The target is the epsilon subunit of F0F1 ATP synthase from Alphaproteobacteria, part of the enzyme's rotating central stalk. The binding site centers on the strand running from S31 to L34 and the loops at either end, with F41, R51, R53 and W59 nearby.

Target sequence: MSGFTLHLQSGGQVENLENVTSFSAADASGSFGLKAGHERFMTVLESGLARYRQSAGRWRYLALSGGILYFIDNELFLCTHRYVRSENYQEVTAAISEILAEEEETRKDLKTSISRMEQEMARRLWDLQRERV

The starting design is a 93-residue minibinder: MRKVKILYEFWRLKPNDNGTTTLTVTGGAIDEDGNEIPLNVTVEYDDDIPISDVLKKSGDDTAVVVDPNDPEKAVELTFDSAEDAEDFVESFN

Co-folded model of the target and the binder:
Amino acid sequence: MSGFTLHLQSGGQVENLENVTSFSAADASGSFGLKAGHERFMTVLESGLARYRQSAGRWRYLALSGGILYFIDNELFLCTHRYVRSENYQEVTAAISEILAEEEETRKDLKTSISRMEQEMARRLWDLQRERV
Amino acid sequence: MRKVKILYEFWRLKPNDNGTTTLTVTGGAIDEDGNEIPLNVTVEYDDDIPISDVLKKSGDDTAVVVDPNDPEKAVELTFDSAEDAEDFVESFN
Repeated sequence: MSGFTLHLQSGGQVENLENVTSFSAADASGSFGLKAGHERFMTVLESGLARYRQSAGRWRYLALSGGILYFIDNELFLCTHRYVRSENYQEVTAAISEILAEEEETRKDLKTSISRMEQEMARRLWDLQRERV
Repeated sequence: MRKVKILYEFWRLKPNDNGTTTLTVTGGAIDEDGNEIPLNVTVEYDDDIPISDVLKKSGDDTAVVVDPNDPEKAVELTFDSAEDAEDFVESFN
């Protein structure tokens, strides 16, 4: 019925995907899915696959390098170090493999960068909550 | 069989350490008396049982969540539209 906007953010790059009706991904507790109208929700995503669907559309895929997911006031914010959005399943699976390999190479510095990114994402989401339109 | 109308839902599939998976559907619903209630449907099933035996579309705008260990406790979920019901069921494919 109604949709929400999915805000994808990484490395200073932003995409806003409109009319998203369903989003699913995985966190430490397993896979989950949410729809428009849900109460405020926040979690930390595992690196891997996420999916979304827009009105009357097909499922589309994201390869994620982890991230923070925050749903508030019918808007979904996904802040990640890196993502690949593609309609091609083979491209997405290749991107997941590359993301995992890069995480292994940069593991020592990743903790600091993720902590800084998480602090900035929390501040931005808190500011958006206050500036409500 | 219990029947509710979905206002909004959140689902989770949690693999357990004992060879089972827990399906949880939470959110908000309207019961058969017209009261708004919190939705909480929870089913634990063995990993060798396909999800299609636990959750299946039952009508144009309805789906049923079945507990394989106690099928009499099935819950019918009515959605606002056939599209919403289809989206819910297809989330598990």

Its first strand, from Y8 to L13, lies alongside the target's strand, while D87, E90 and S91 on its helix meet the target's R51 and R53. All structures and outcomes here come from computation, with no affinity measured. Mutations are always in the binder, and each candidate is compared with the working design, the best so far.

The first candidate changes D to L at position 80, and the predicted effect is positive. The loop aspartate only grazed the target's M1, and leucine makes no lasting contact. The binder's E90 gains a hydrogen bond to the target's W59, so the benefit may be indirect. This becomes the working design.

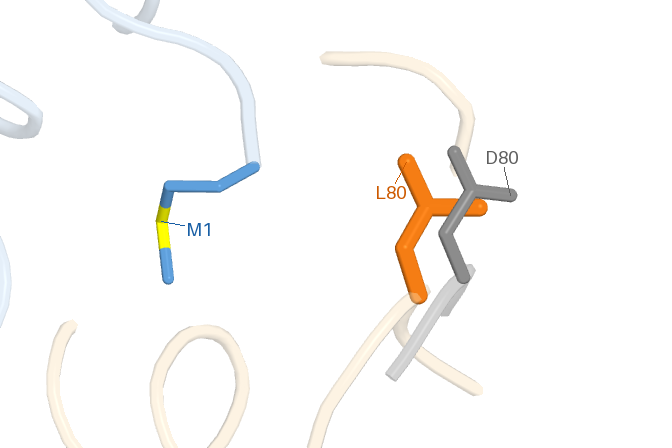
D to L at position 80 near the target's M1, with the old side chain gray, the new one orange and target residues blue. Throughout, dashed lines are the polar contacts of just the one model drawn; a bond that most other predictions lack is treated as absent in the text.

Changing E to L at position 9 and W to E at position 11 is expected to hurt badly. The glutamate formed a salt bridge with the target's K35, and the tryptophan covered its S24, S31, F32 and G33. The binder can no longer be placed reliably. Trading a broad ring for a charge is a plausible cause, though neither mutation is isolated.

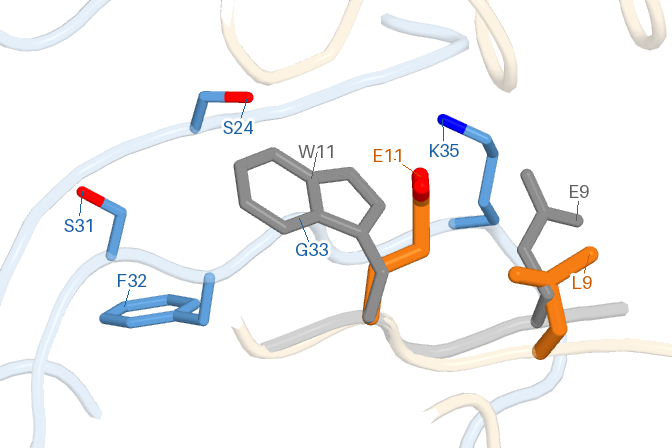
Mutations at positions 9 and 11, with the target's S24, S31, F32, G33 and K35.

With L to I at position 13 and F to W at position 92, the binder is predicted to bind far worse. Isoleucine keeps the backbone hydrogen bond to the target's S31. Tryptophan loses phenylalanine's faint touch on the target's R51, and the binder's E90 lets go of the target's W59. These small shifts do not readily explain the drop.

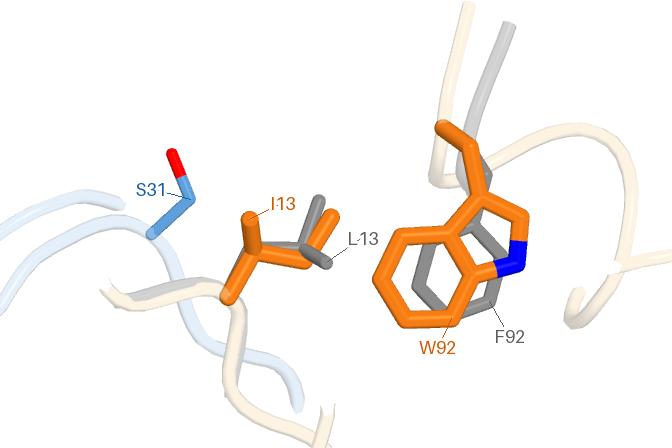
Mutations at positions 13 and 92, with the target's S31.

Next, E to R at position 9 together with K to M at position 14 outperforms in silico. Arginine gives up the salt bridge to the target's K35 but keeps the backbone pairing, rests against the target's G37 and H38, and hydrogen bonds to the G37 backbone. The binder's Y8 shifts from G37 to K35, and its D87 takes up a salt bridge with that lysine. Methionine, like the lysine it replaces, only brushes the target's S29. The contacts suggest arginine matters more, but both mutations enter the working design together.

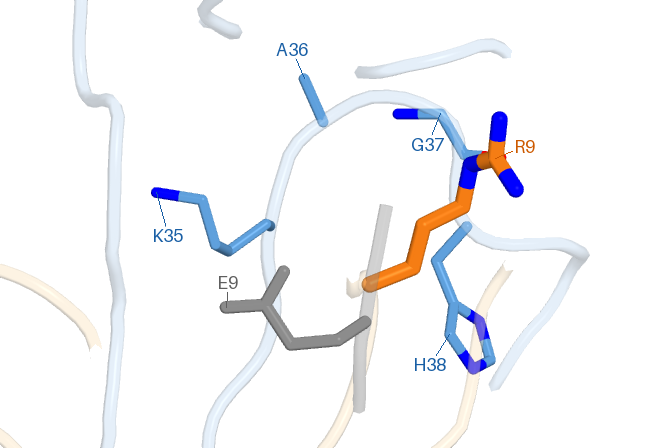
E to R at position 9, with the target's K35 through H38.

D to F at position 87, paired with F to R at position 92, is strongly disfavored by the calculation. The aspartate bridged the target's K35 and R53, whereas phenylalanine leans on its W59. Position 92 has no lasting contact either way. Losing an acid between positive charges is a likely cost, even though the binder's E83 picks up R53.

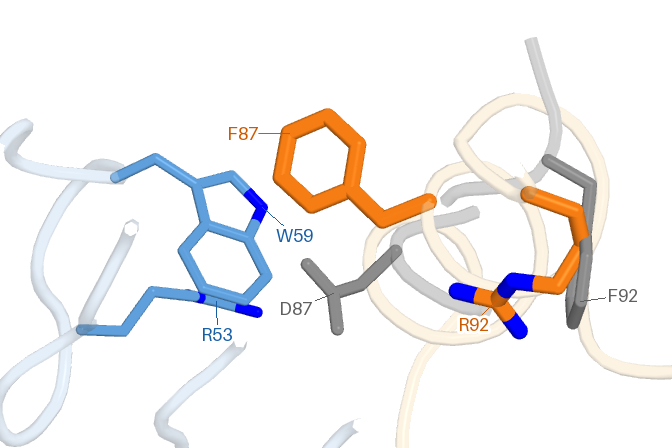
Mutations at positions 87 and 92 near the target's R53 and W59, with the old binder overlaid on the new pose.

The predicted effect of L to I at position 13 plus P to I at position 15 is sharply negative. Leucine paired with the backbone of the target's S31, and proline skimmed its S29 and G30. No dependable binding mode emerges, and the old contacts do not say why.

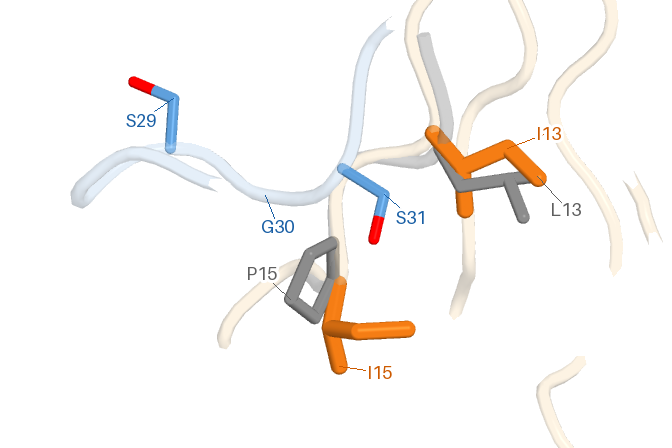
Mutations at positions 13 and 15, with the target's S29, G30 and S31.

A candidate with W to I at position 11 and D to E at position 87 underperforms heavily in silico, and its placement is uncertain. Glutamate keeps the charge that suited the target's K35 and R53, while isoleucine offers much less surface to its S24 and S31 through G33. That makes the missing tryptophan the likelier cause, although the longer acid could contribute.

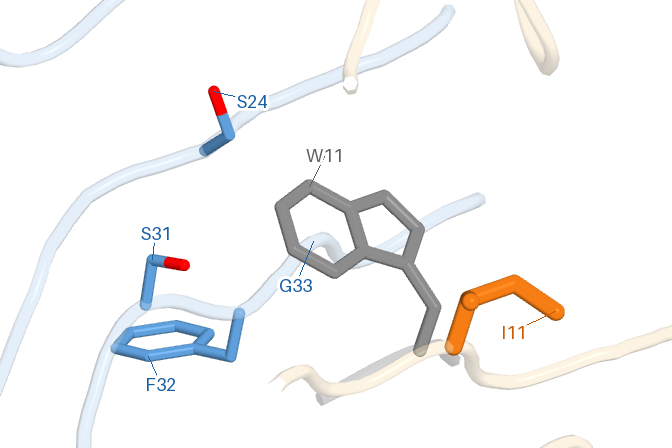
W to I at position 11 beside the target's S24 and S31 through G33, with the variant overlaid on the earlier pose.

On its own, R to L at position 9 is expected to hurt considerably. Backbone pairing with the target's K35 survives, but this position's contacts with G37 and H38 disappear. The binder's R12 also loses its hydrogen bond to the target's G30. Leucine apparently lacks the reach and polar tip to hold the loop.

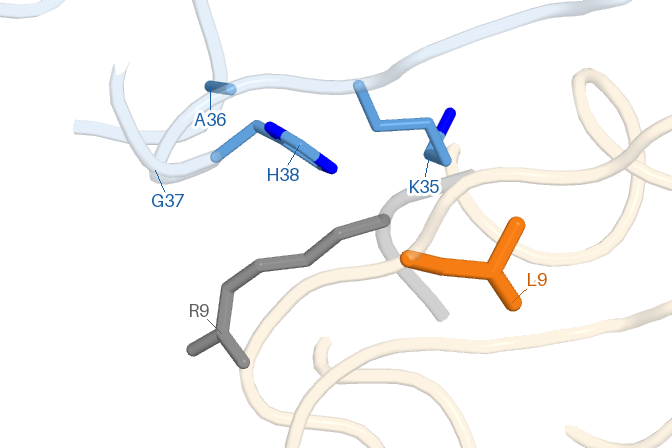
R to L at position 9, with the target's K35 through H38.

F to H at position 10 is predicted to bind much worse. Phenylalanine nestled among the target's F32, L34, H38 and F41. Histidine stays against L34 and H38, even hydrogen bonding to the latter, but loses F32 and F41. This largely hydrophobic patch seems to prefer a nonpolar ring.

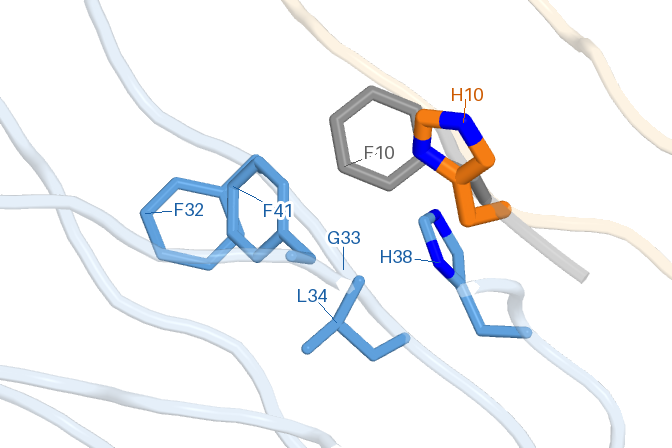
F to H at position 10, with the target's F32, L34, H38 and F41.

The calculation strongly disfavors R to P at position 12. Arginine formed a salt bridge with the target's D27, lay against S29 and F32, and hydrogen bonded to the G30 backbone. Proline has no charge and tends to disrupt strands, either of which could explain why the model finds no convincing fit.

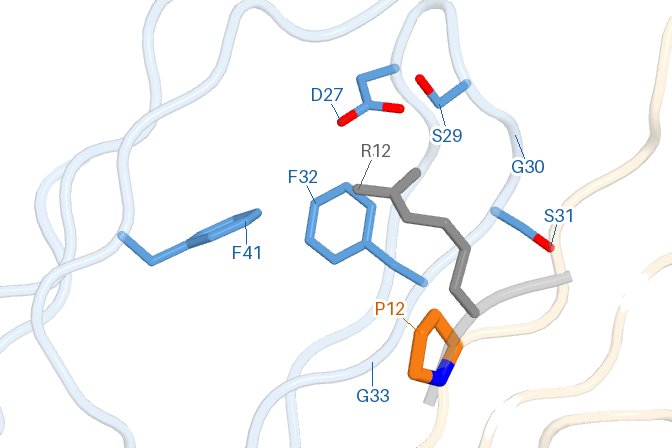
R to P at position 12 near the target's D27, S29, G30 and F32, with the variant overlaid on the earlier pose.

L to Y at position 13 has a large negative predicted effect, and the binder's placement becomes unreliable. Leucine's contact with the target's S31 ran through the backbone, so it does not explain the side-chain preference.

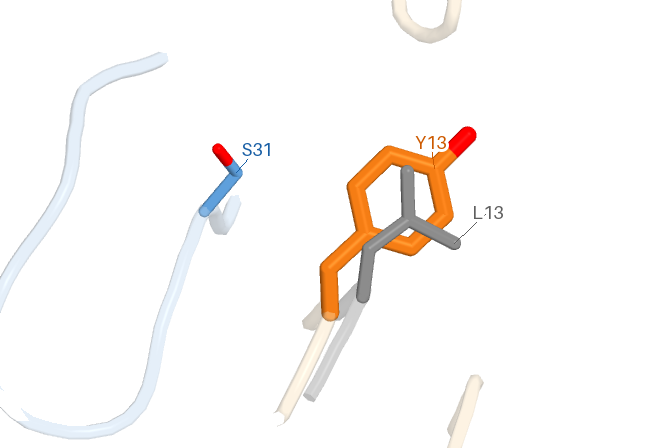
L to Y at position 13, with the target's S31.

Combining R to S at position 9 with M to Q at position 14 underperforms by a wide margin in silico. Glutamine settles against the target's S29, and serine keeps the backbone bond to its K35 but falls short of G37 and H38. The binder's R12 again releases the target's G30. The resemblance to leucine at position 9 points toward the missing arginine.

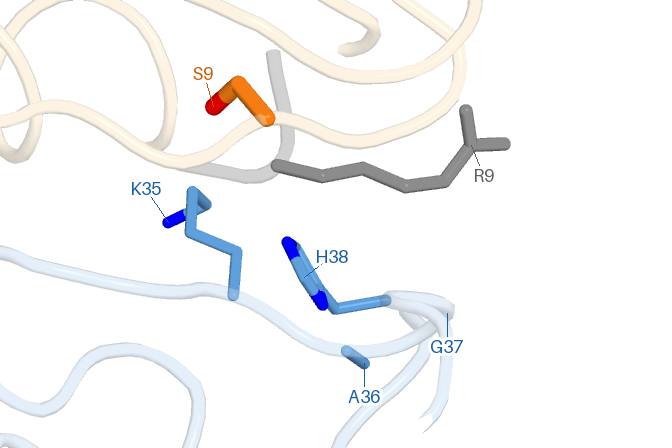
R to S at position 9, with the target's K35 through H38.

E to S at position 90 is predicted to make little difference. The salt bridge to the target's R53 becomes a hydrogen bond, and serine both touches and hydrogen bonds to its W59. A charge appears optional here. The working design keeps its glutamate.

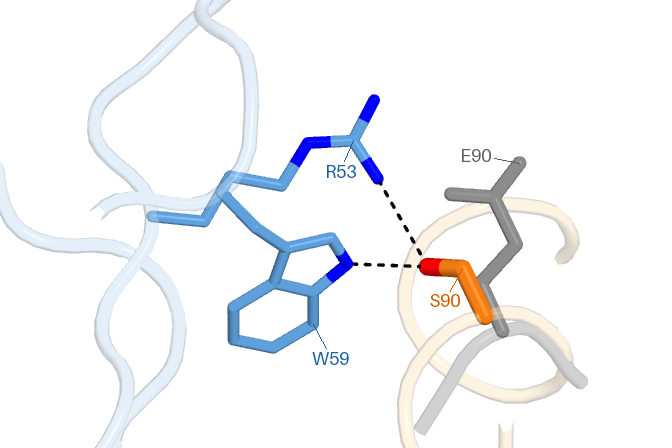
E to S at position 90, with the target's R53 and W59.

With L to H at position 13, predicted binding is far worse. The backbone bond to the target's S31 holds, but the binder's R9 loses its hydrogen bonds to the target's K35 and G37 and sits close to the lysine's like charge. Position 13 may influence how the whole strand sits.

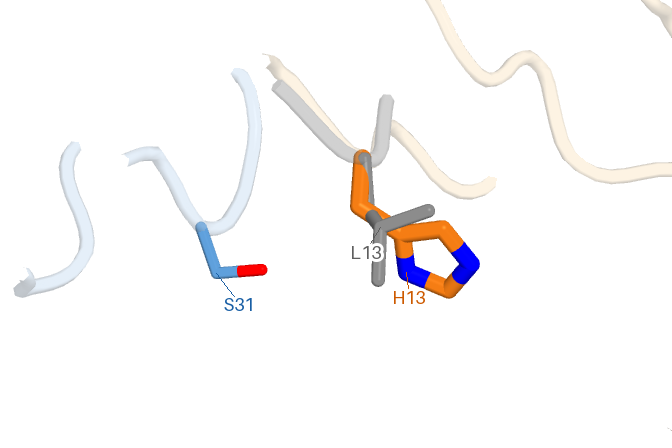
L to H at position 13, with the target's S31.

R to I at position 9 alongside F to Y at position 10 is expected to hurt greatly, leaving no trustworthy pose. Isoleucine removes the arginine that reached the target's G37 and H38, and tyrosine adds a hydroxyl to the ring that sat among its F32, L34 and F41. Either could be responsible.

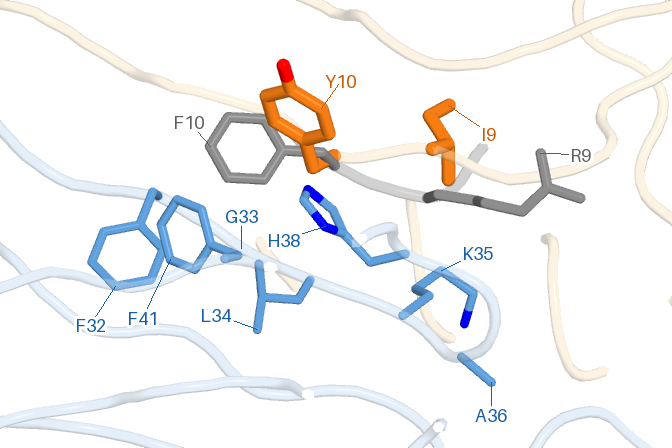
Mutations at positions 9 and 10, with the target's F32 through A36, H38 and F41.

R to K at position 9 with M to L at position 14 is disfavored by the calculation. Lysine reproduces arginine's contacts with the target's K35, G37 and H38, and leucine rests against its S29. That may be why the loss is milder than with other replacements for arginine, but the contacts do not explain the loss itself.

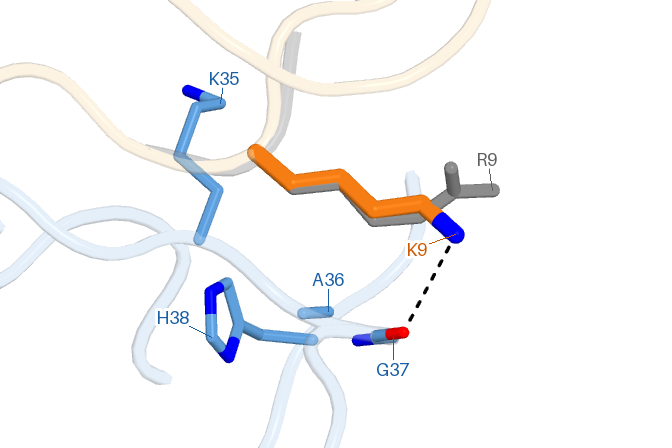
R to K at position 9, with the target's K35 through H38.

Changing Y to Q at position 8 and F to Y at position 92 is predicted to make binding much worse. Tyrosine at position 8 lay against the target's K35. Glutamine turns to G37 and H38 instead, while the binder's R9 leaves them and approaches the positive K35. Position 92 still makes no lasting contact. The displaced arginine may be the cost, though the pair cannot be separated.

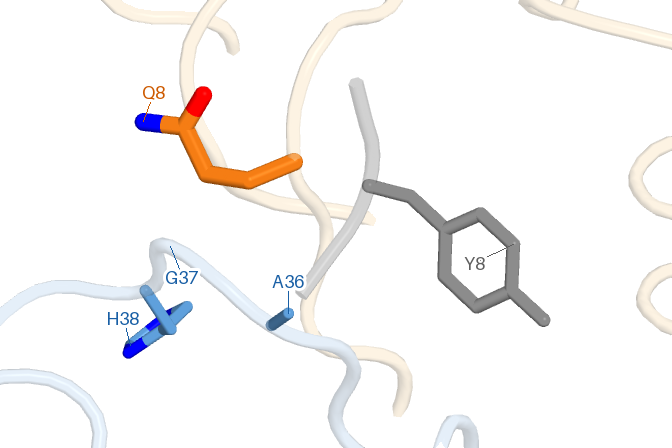
Y to Q at position 8 near the target's A36, G37 and H38, with the old binder overlaid on the new pose.

The best design overall carries E to R at position 9, K to M at position 14 and D to L at position 80. It has a confidently modelled interface and is predicted to bind far better than the start.

Final sequence: MRKVKILYRFWRLMPNDNGTTTLTVTGGAIDEDGNEIPLNVTVEYDDDIPISDVLKKSGDDTAVVVDPNDPEKAVELTFLSAEDAEDFVESFN

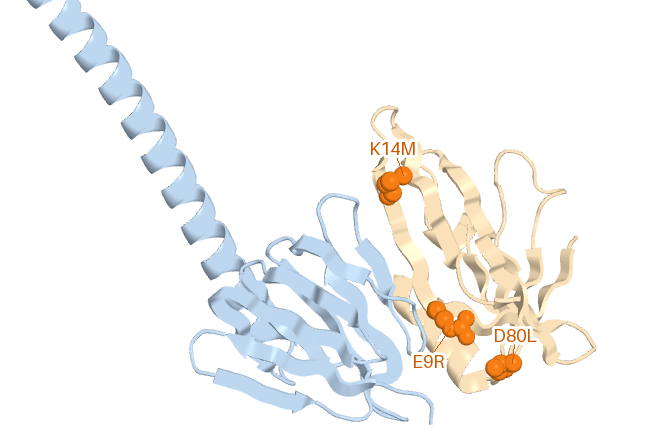
The final complex, with the target pale blue, the binder pale orange and side chains that differ from the start as orange spheres.

Against this target, the predictions favor a binder strand whose backbone pairs with the target's S31, G33 and K35. Along it, they favor a long basic side chain at position 9, with arginine the best seen, to reach the target's G37 and H38. They also favor phenylalanine at 10 for the hydrophobic patch, arginine at 12 facing the target's D27, and leucine at 13, for reasons that remain unclear. Tyrosine at 8, tryptophan at 11 and aspartate at 87, between the target's K35 and R53, look worth keeping, though they were changed only in pairs. Position 90 accepts either glutamate or serine. The calculations argue against short or nonpolar side chains at 9, a polar ring at 10, proline at 12, and tyrosine or histidine at 13.